# Fitting a minibinder to a MarR family regulator

How does a small protein cover aromatic and aliphatic side chains while accommodating the charges and hydroxyl groups among them? That is the problem posed by this largely helical site on a MarR family winged helix-turn-helix transcriptional regulator from Actinomycetes. All structures and binding outcomes here come from computation, not measurement.

Target sequence: MTNAQEQAWGAVYRFTAMTNARLDGALRAESGMSLAEHELLATLDAHGGTARMGELARAMMFSKSGTTRLVAKLEEQNGWVARTLRPSDRRATWAELTPLGRKALATSRPVYRAAVAAVFGGHLPDTGLTRMAGDLEHVIAANGWSADPGTCPDSFAAPGS

Starting 92-residue minibinder: SEIKEKLKGNKFEIEIELDDEEDAKEVLSFARWHVSNLQKIFPKLKFKVEVKKKKDDGGEISYEISIKMEADNPSKEFEEAMAMLKYMLLRF

Predicted structure:
Amino acid sequence: MTNAQEQAWGAVYRFTAMTNARLDGALRAESGMSLAEHELLATLDAHGGTARMGELARAMMFSKSGTTRLVAKLEEQNGWVARTLRPSDRRATWAELTPLGRKALATSRPVYRAAVAAVFGGHLPDTGLTRMAGDLEHVIAANGWSADPGTCPDSFAAPGS
Amino acid sequence: SEIKEKLKGNKFEIEIELDDEEDAKEVLSFARWHVSNLQKIFPKLKFKVEVKKKKDDGGEISYEISIKMEADNPSKEFEEAMAMLKYMLLRF
């Protein structure tokens, strides 16, 4: 590991962790949900409102057990998600975004997007942001990780315009 | 893996139970690195990462990793750090 590799890894980790804390705080204060709860609802929406538990876990880069705990909470406490069984799919458990969940997501999505914009806050030019995203995606693709993407769907909901 | 969470007053604890030694080593290494970065973000919070090897009645070996967090007083920082720990552990 070179000094540059160490510095890049440390910066990415700390930036992500600190950004997630900021987003979580904004979402709790302004929409009554955690960052993870927002991301789960947004991921279901990006999958047409329903997904297998395994697909959901992979898309969010969570474990199956972590995803199950979060889905159970949202189902039991909020009614934002419902779990269903589909016997034709070898009895896989599916998660479904409910009408209440869609309403909650409609409230949280603008809060999430505003908080992301505030973190960047004009601190980097658009060319720098595009360069940063391209460099990171290049390394991701080189490691073969793009075949199992675990990125926030809000960031990729509308590629281009 | 099995994860248990315990909140009592100003103390928060996560326990992660694993049956594979190599998985336990990877989780422990990540937990220590994550906690070291959280300690920099929250210098007034107290963090501790422990590992314990366990053996059940049938002789099967498991590993318990504990992440402990404590604050001197109720605080927004304690709630934020707890949320970050819960979020990051969804990856396990």
């Amino acid at each position: 590991m070179t000094n540059a590799q160490e510095q890049a890894w440390g910066a990415v980790y700390r930036f992500t962790a600190m950004t997630n804390a900021r987003l979580d705080g904004a979402l709790r204060a302004e929409s009554g949900m955690s960052l993870a709860e927002h991301e789960l609802l947004a991921t279901l929406d990006a999958h047409g409102g329903t997904a297998r538990m395994g697909e959901l876990a992979r898309a969010m880069m969570f474990s199956k057990s972590g995803t199950t705990r979060l889905v159970a909470k949202l189902e039991e406490q909020n009614g934002w998600v419902a779990r269903t069984l589909r016997p034709s799919d070898r009895r896989a458990t599916w998660a479904e975004l409910t009408p209440l969940g869609r309403k909650a997501l409609a409230t949280s999505r603008p809060v999430y997007r505003a908080a992301v914009a505030a973190v960047f806050g004009g601190h980097l030019p658009d060319t720098g942001l595009t360069r940063m995203a391209g460099d990171l995606e290049h390394v991701i693709a080189a490691n073969g990780w793009s075949a199992d993407p675990g990125t926030c769907p809000d960031s990729f909901a509308a590629p281009g315009s | 893996s099995e994860i248990k969470e315990k909140l009592k007053g100003n103390k928060f604890e996560i326990e992660i139970e694993l049956d594979d030694e190599e998985d336990a080593k990877e989780v422990l290494s990540f937990a220590r690195w994550h906690v070291s970065n959280l300690q920099k973000i929250f210098p007034k919070l107290k963090f501790k990462v422990e590992v314990k090897k366990k053996k059940d009645d049938g002789g099967e070996i498991s590993y318990e990793i504990s992440i402990k967090m404590e604050a001197d007083n109720p605080s927004k920082e304690f709630e934020e750090a707890m949320a970050m720990l819960k979020y990051m552990l969804l990856r396990f």

Initially, the binder's first helix faces target W9, Y13, R14 and M18, while its second helix and tail reach from target A17 to the region around F62 and S63. Each design mutates the incumbent, the best binder so far, and its mutations carry forward only if the modelled interface improves.

1. The design combines I to R at position 3, Y to R at position 87 and L to M at position 90. The modelled interface deteriorates. In the incumbent, binder I3 lies against target R69, Y87 covers target L35, A36 and F62 while hydrogen bonding to E39, and L90 meets target F62 and G66. The mutant cannot be placed reliably, so charge repulsion and lost packing are only possible explanations.

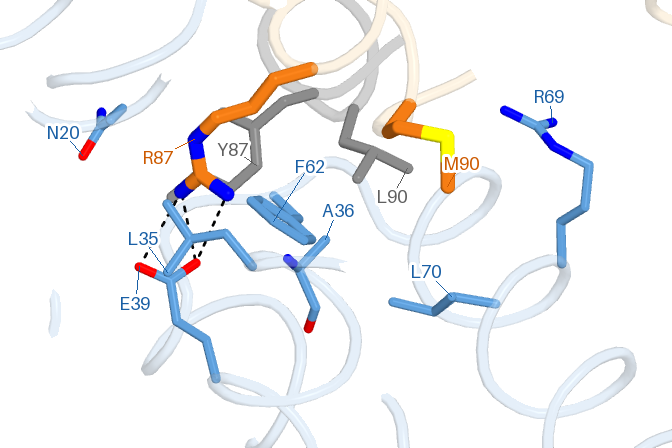
Y to R at position 87 and L to M at position 90 near target L35, A36, E39 and F62, with old side chains gray, new ones orange and target residues blue. Dashes in these pictures mark polar contacts in a single prediction; the text follows the consensus of the predictions, so the two can differ.

2. With M to R at position 88, the modelled interface deteriorates. Binder M88, on the second helix, only grazes target Y13. Arginine may bring a charge that is hard to accommodate there, but no dependable pose emerges to support that idea.

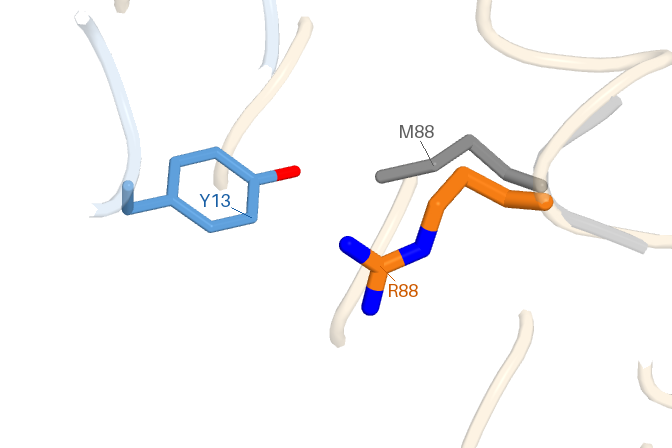
M to R at position 88 beside target Y13.

3. Pairing M to V at position 88 with L to T at position 90 leaves the modelled interface about level. Valine still brushes target Y13, while threonine gives up leucine's packing and its backbone hydrogen bonds to target S63. The binder shifts, and its Y87 loses target E39, but its D23, E26 and L38 reach target S65, S63 and Y13, respectively. Gains and losses appear to cancel.

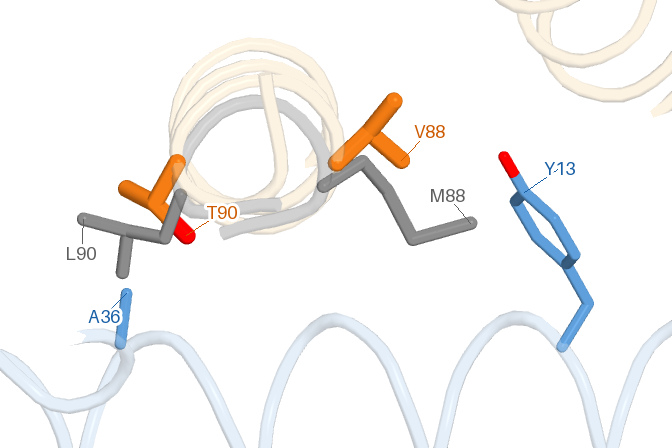
L to T at position 90 and M to V at position 88 near target Y13 and A36, with the old binder overlaid on the new pose.

4. After R to V at position 91, the modelled interface is essentially unchanged. Binder R91 skims target M61, F62 and S63, and valine remains in light contact with M61 and S63. In this pose, the long charged side chain seems to contribute little.

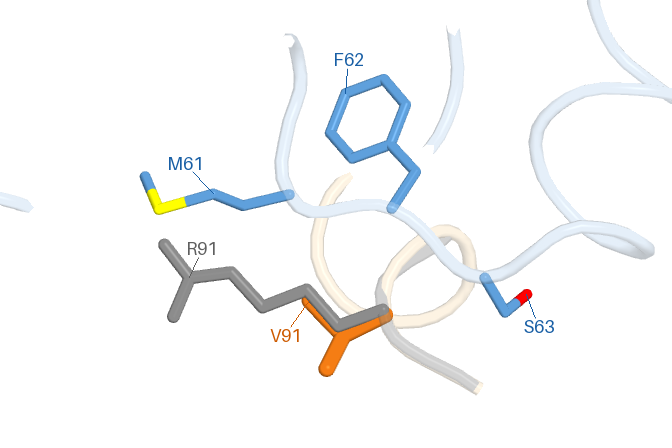
R to V at position 91 beside target M61, F62 and S63.

5. This design makes L to F at position 89, L to V at position 90 and R to E at position 91, and the modelled interface holds steady. In a shifted pose, binder E91 meets target F62 and hydrogen bonds to S63, much as binder L90 did. Binder V90 moves to target A36, and F89 finds no lasting partner. Contacts seem to be redistributed without net benefit.

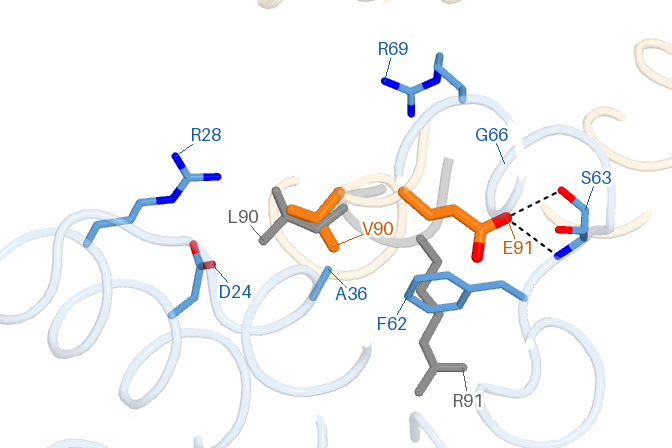
L to V at position 90 and R to E at position 91 near target A36, F62, S63 and R69, with the old binder superposed on the new pose.

6. Together, F to N at position 30, L to H at position 90 and F to Y at position 92 make little difference to the modelled interface. Position 30 has no steady contact before or after. Histidine loses leucine's packing on target F62 and G66, while the backbone of binder Y92 adds a hydrogen bond to target R69, perhaps compensating.

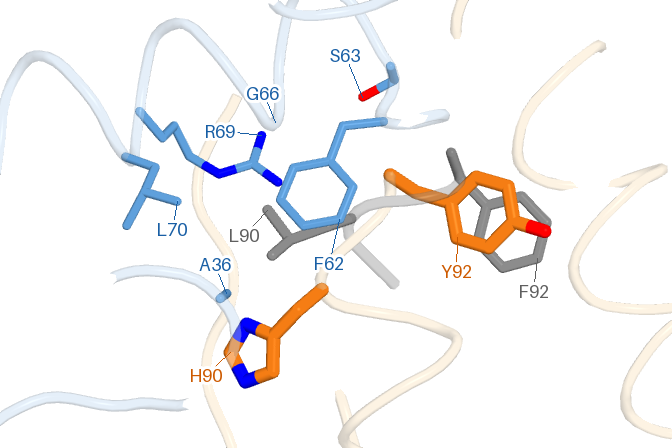
L to H at position 90 and F to Y at position 92 near target F62, S63, G66 and R69.

7. With F to L at position 92, the modelled interface improves, giving a new incumbent. This terminal residue hydrogen bonds through its backbone to target S63 and S65 with either side chain, so the contacts do not explain the gain.

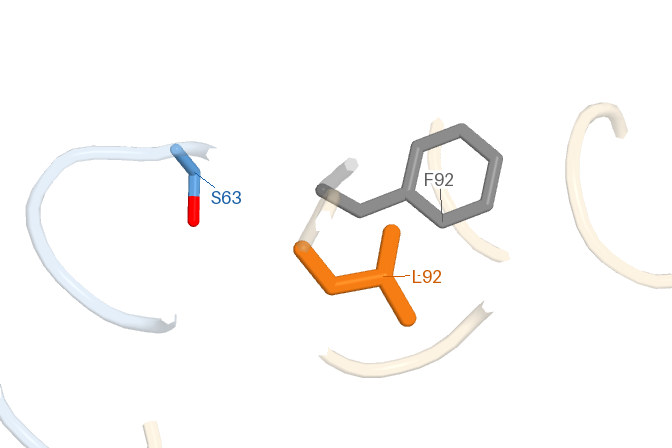
F to L at position 92 beside target S63.

8. The mutation is Y to V at position 87. The modelled interface improves, and valine is kept. Tyrosine's contacts with target L35, A36, E39 and F62 give way to valine packing against target N20 and D24. As the binder moves, its S1 hydrogen bonds to target R69, and its D23 and E26 meet target S65 and S63, although other contacts lapse, including that of binder L90 with target F62. Removing the bulky ring plausibly lets the whole binder settle more favorably.

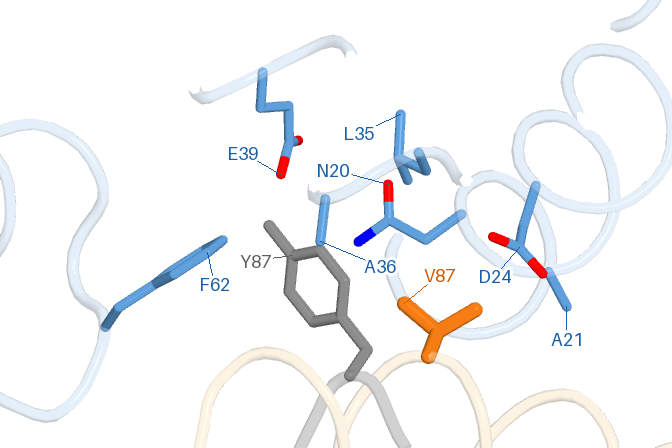
Y to V at position 87 among target N20, D24, L35, E39 and F62, with the old binder overlaid on the new pose.

9. Combining I to M at position 41, E to S at position 80 and M to V at position 84 improves the modelled interface, and all are carried forward. On the first helix, binder M41 retains target Y13 and R14 and extends to A17 and M18. Binder V84 keeps target A17 but releases M18, which position 80 only brushes either way. Flexible methionine may fill space that the smaller valine vacates, though no mutation is tested alone.

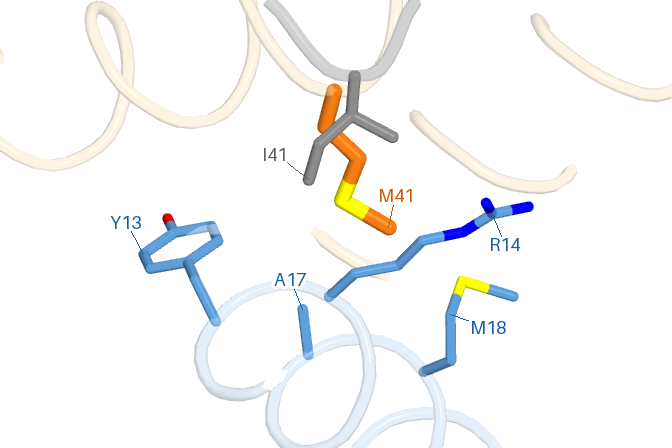
I to M at position 41 with target Y13, R14, A17 and M18.

10. Under A to W at position 83 and L to I at position 89, the modelled interface stays about the same. Tryptophan rests on target A21 and hydrogen bonds to its backbone, where alanine hardly reached. Position 89 remains marginal to target R69. The added contacts bring no evident benefit.

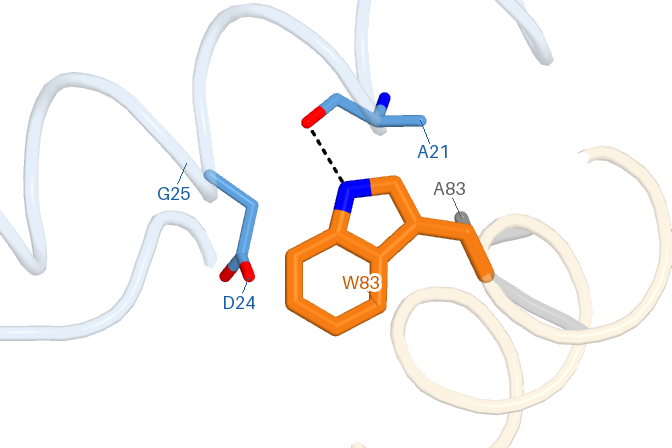
A to W at position 83 near target A21, D24 and G25.

11. Changing L to V at position 90 leaves the modelled interface much as it was. Both side chains sit against target A36, suggesting that either aliphatic group suffices. Valine's backbone gains a hydrogen bond to target R69, while binder W33 loses target P159.

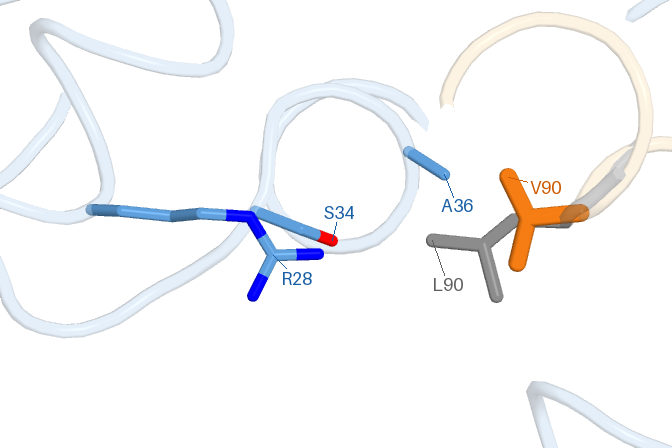
L to V at position 90 near target R28, S34 and A36.

12. The design joins W to R at position 33, N to L at position 37 and L to M at position 90. The modelled interface deteriorates sharply. Binder W33 covers target W9, Y13 and P159, whereas arginine holds no steady contact. Binder L37 keeps target Y13 but cannot make asparagine's side-chain hydrogen bond to W9. Since binder M90 still meets target A36, the first-helix mutations are the likelier cause, though their effects cannot be separated.

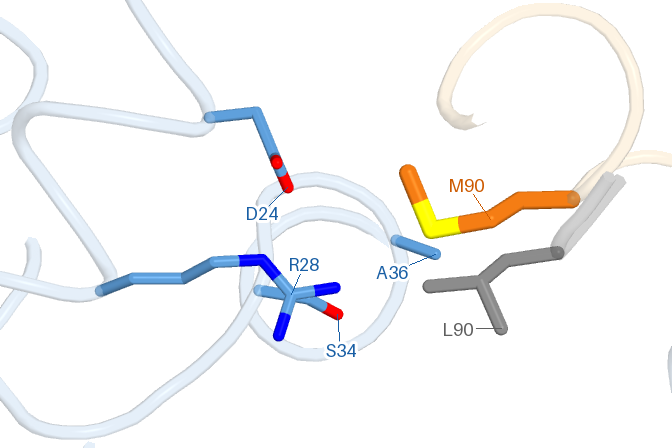
L to M at position 90 near target D24, R28, S34 and A36.

13. With K to S at position 46, the modelled interface shows no real change. This position on the binder's third strand makes no consistent target contact with either residue, which probably explains the indifference.

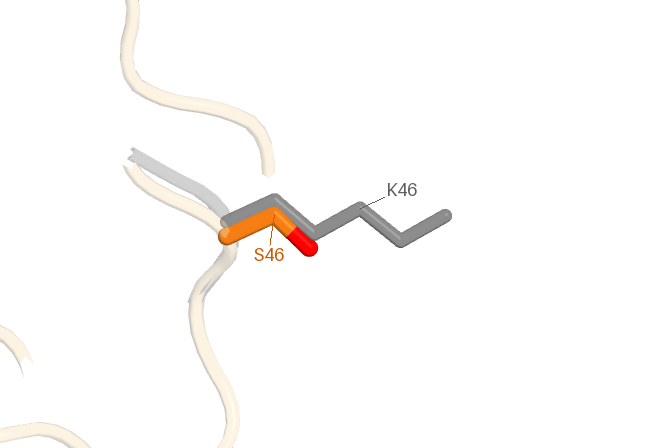
K to S at position 46, with no target residue near enough to draw.

14. Next come I to L at position 3 and W to F at position 33. The modelled interface improves, and this design becomes the incumbent. Binder L3, on the first strand, preserves packing against target R69. Binder F33 keeps target W9 but lets go of Y13 and P159. A smaller ring may fit more comfortably, but these contacts show no obvious gain, and either mutation could be responsible.

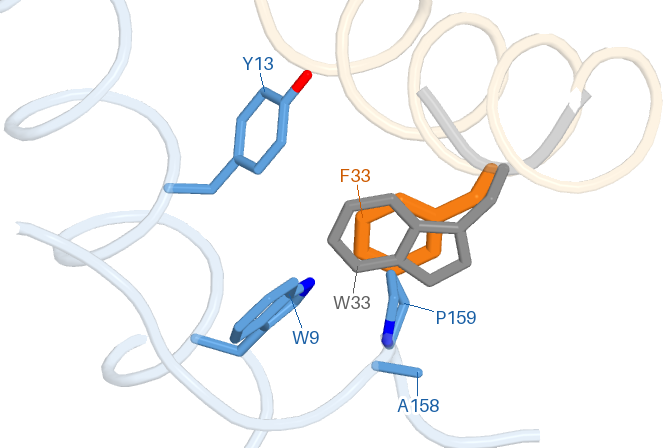
W to F at position 33 with target W9, Y13, A158 and P159.

15. When F to M at position 30 accompanies L to A at position 89, the modelled interface improves, and both are retained. Methionine lies against target F62 and S63, as phenylalanine does in the incumbent. Binder A89 makes a backbone hydrogen bond to target R69, which leucine only grazed. The smaller side chain may let the backbone approach, although methionine's flexibility could also contribute.

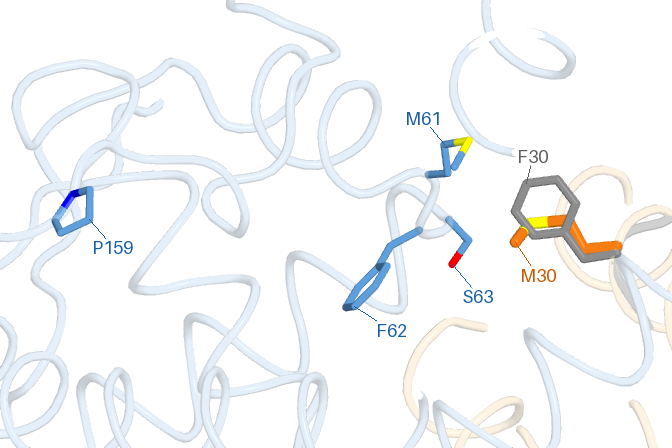
F to M at position 30 near target M61, F62, S63 and P159.

Design 15 is the best overall, with a confidently modelled interface that is far better than the starting one. It carries L3, M30, F33, M41, S80, V84, V87, A89 and L92 as its changed residues.

Final sequence: SELKEKLKGNKFEIEIELDDEEDAKEVLSMARFHVSNLQKMFPKLKFKVEVKKKKDDGGEISYEISIKMEADNPSKEFESAMAVLKVMALRL

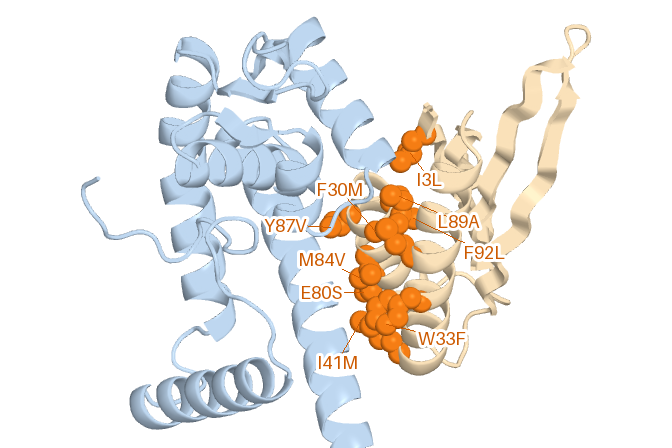
The whole final complex, with the target pale blue, the binder pale orange and side chains that differ from the start as orange spheres.

On the binder's first helix, the predictions favor an aromatic F33 against target W9, polar H34 and N37 hydrogen bonding to target Y13 and W9, and flexible, nonpolar methionines at positions 30 and 41, against target F62 and the Y13 to M18 stretch. On the second helix they favor compact side chains, with V84 on target A17, V87 on target N20 and D24, and A89 near target R69.

Around this core, binder S1 and L3 engage target R69, while binder D23, E26 and the terminal backbone meet target S63 to S65. Binder R91, replaceable in the early pose, ends up in a predicted salt bridge with target E39. Position 90 tolerates several side chains, and extra bulk at position 83 shows no advantage. The predictions argue against arginine at position 88, and against the combinations that put arginine at positions 3 and 87 or remove both the ring at 33 and the amide at 37.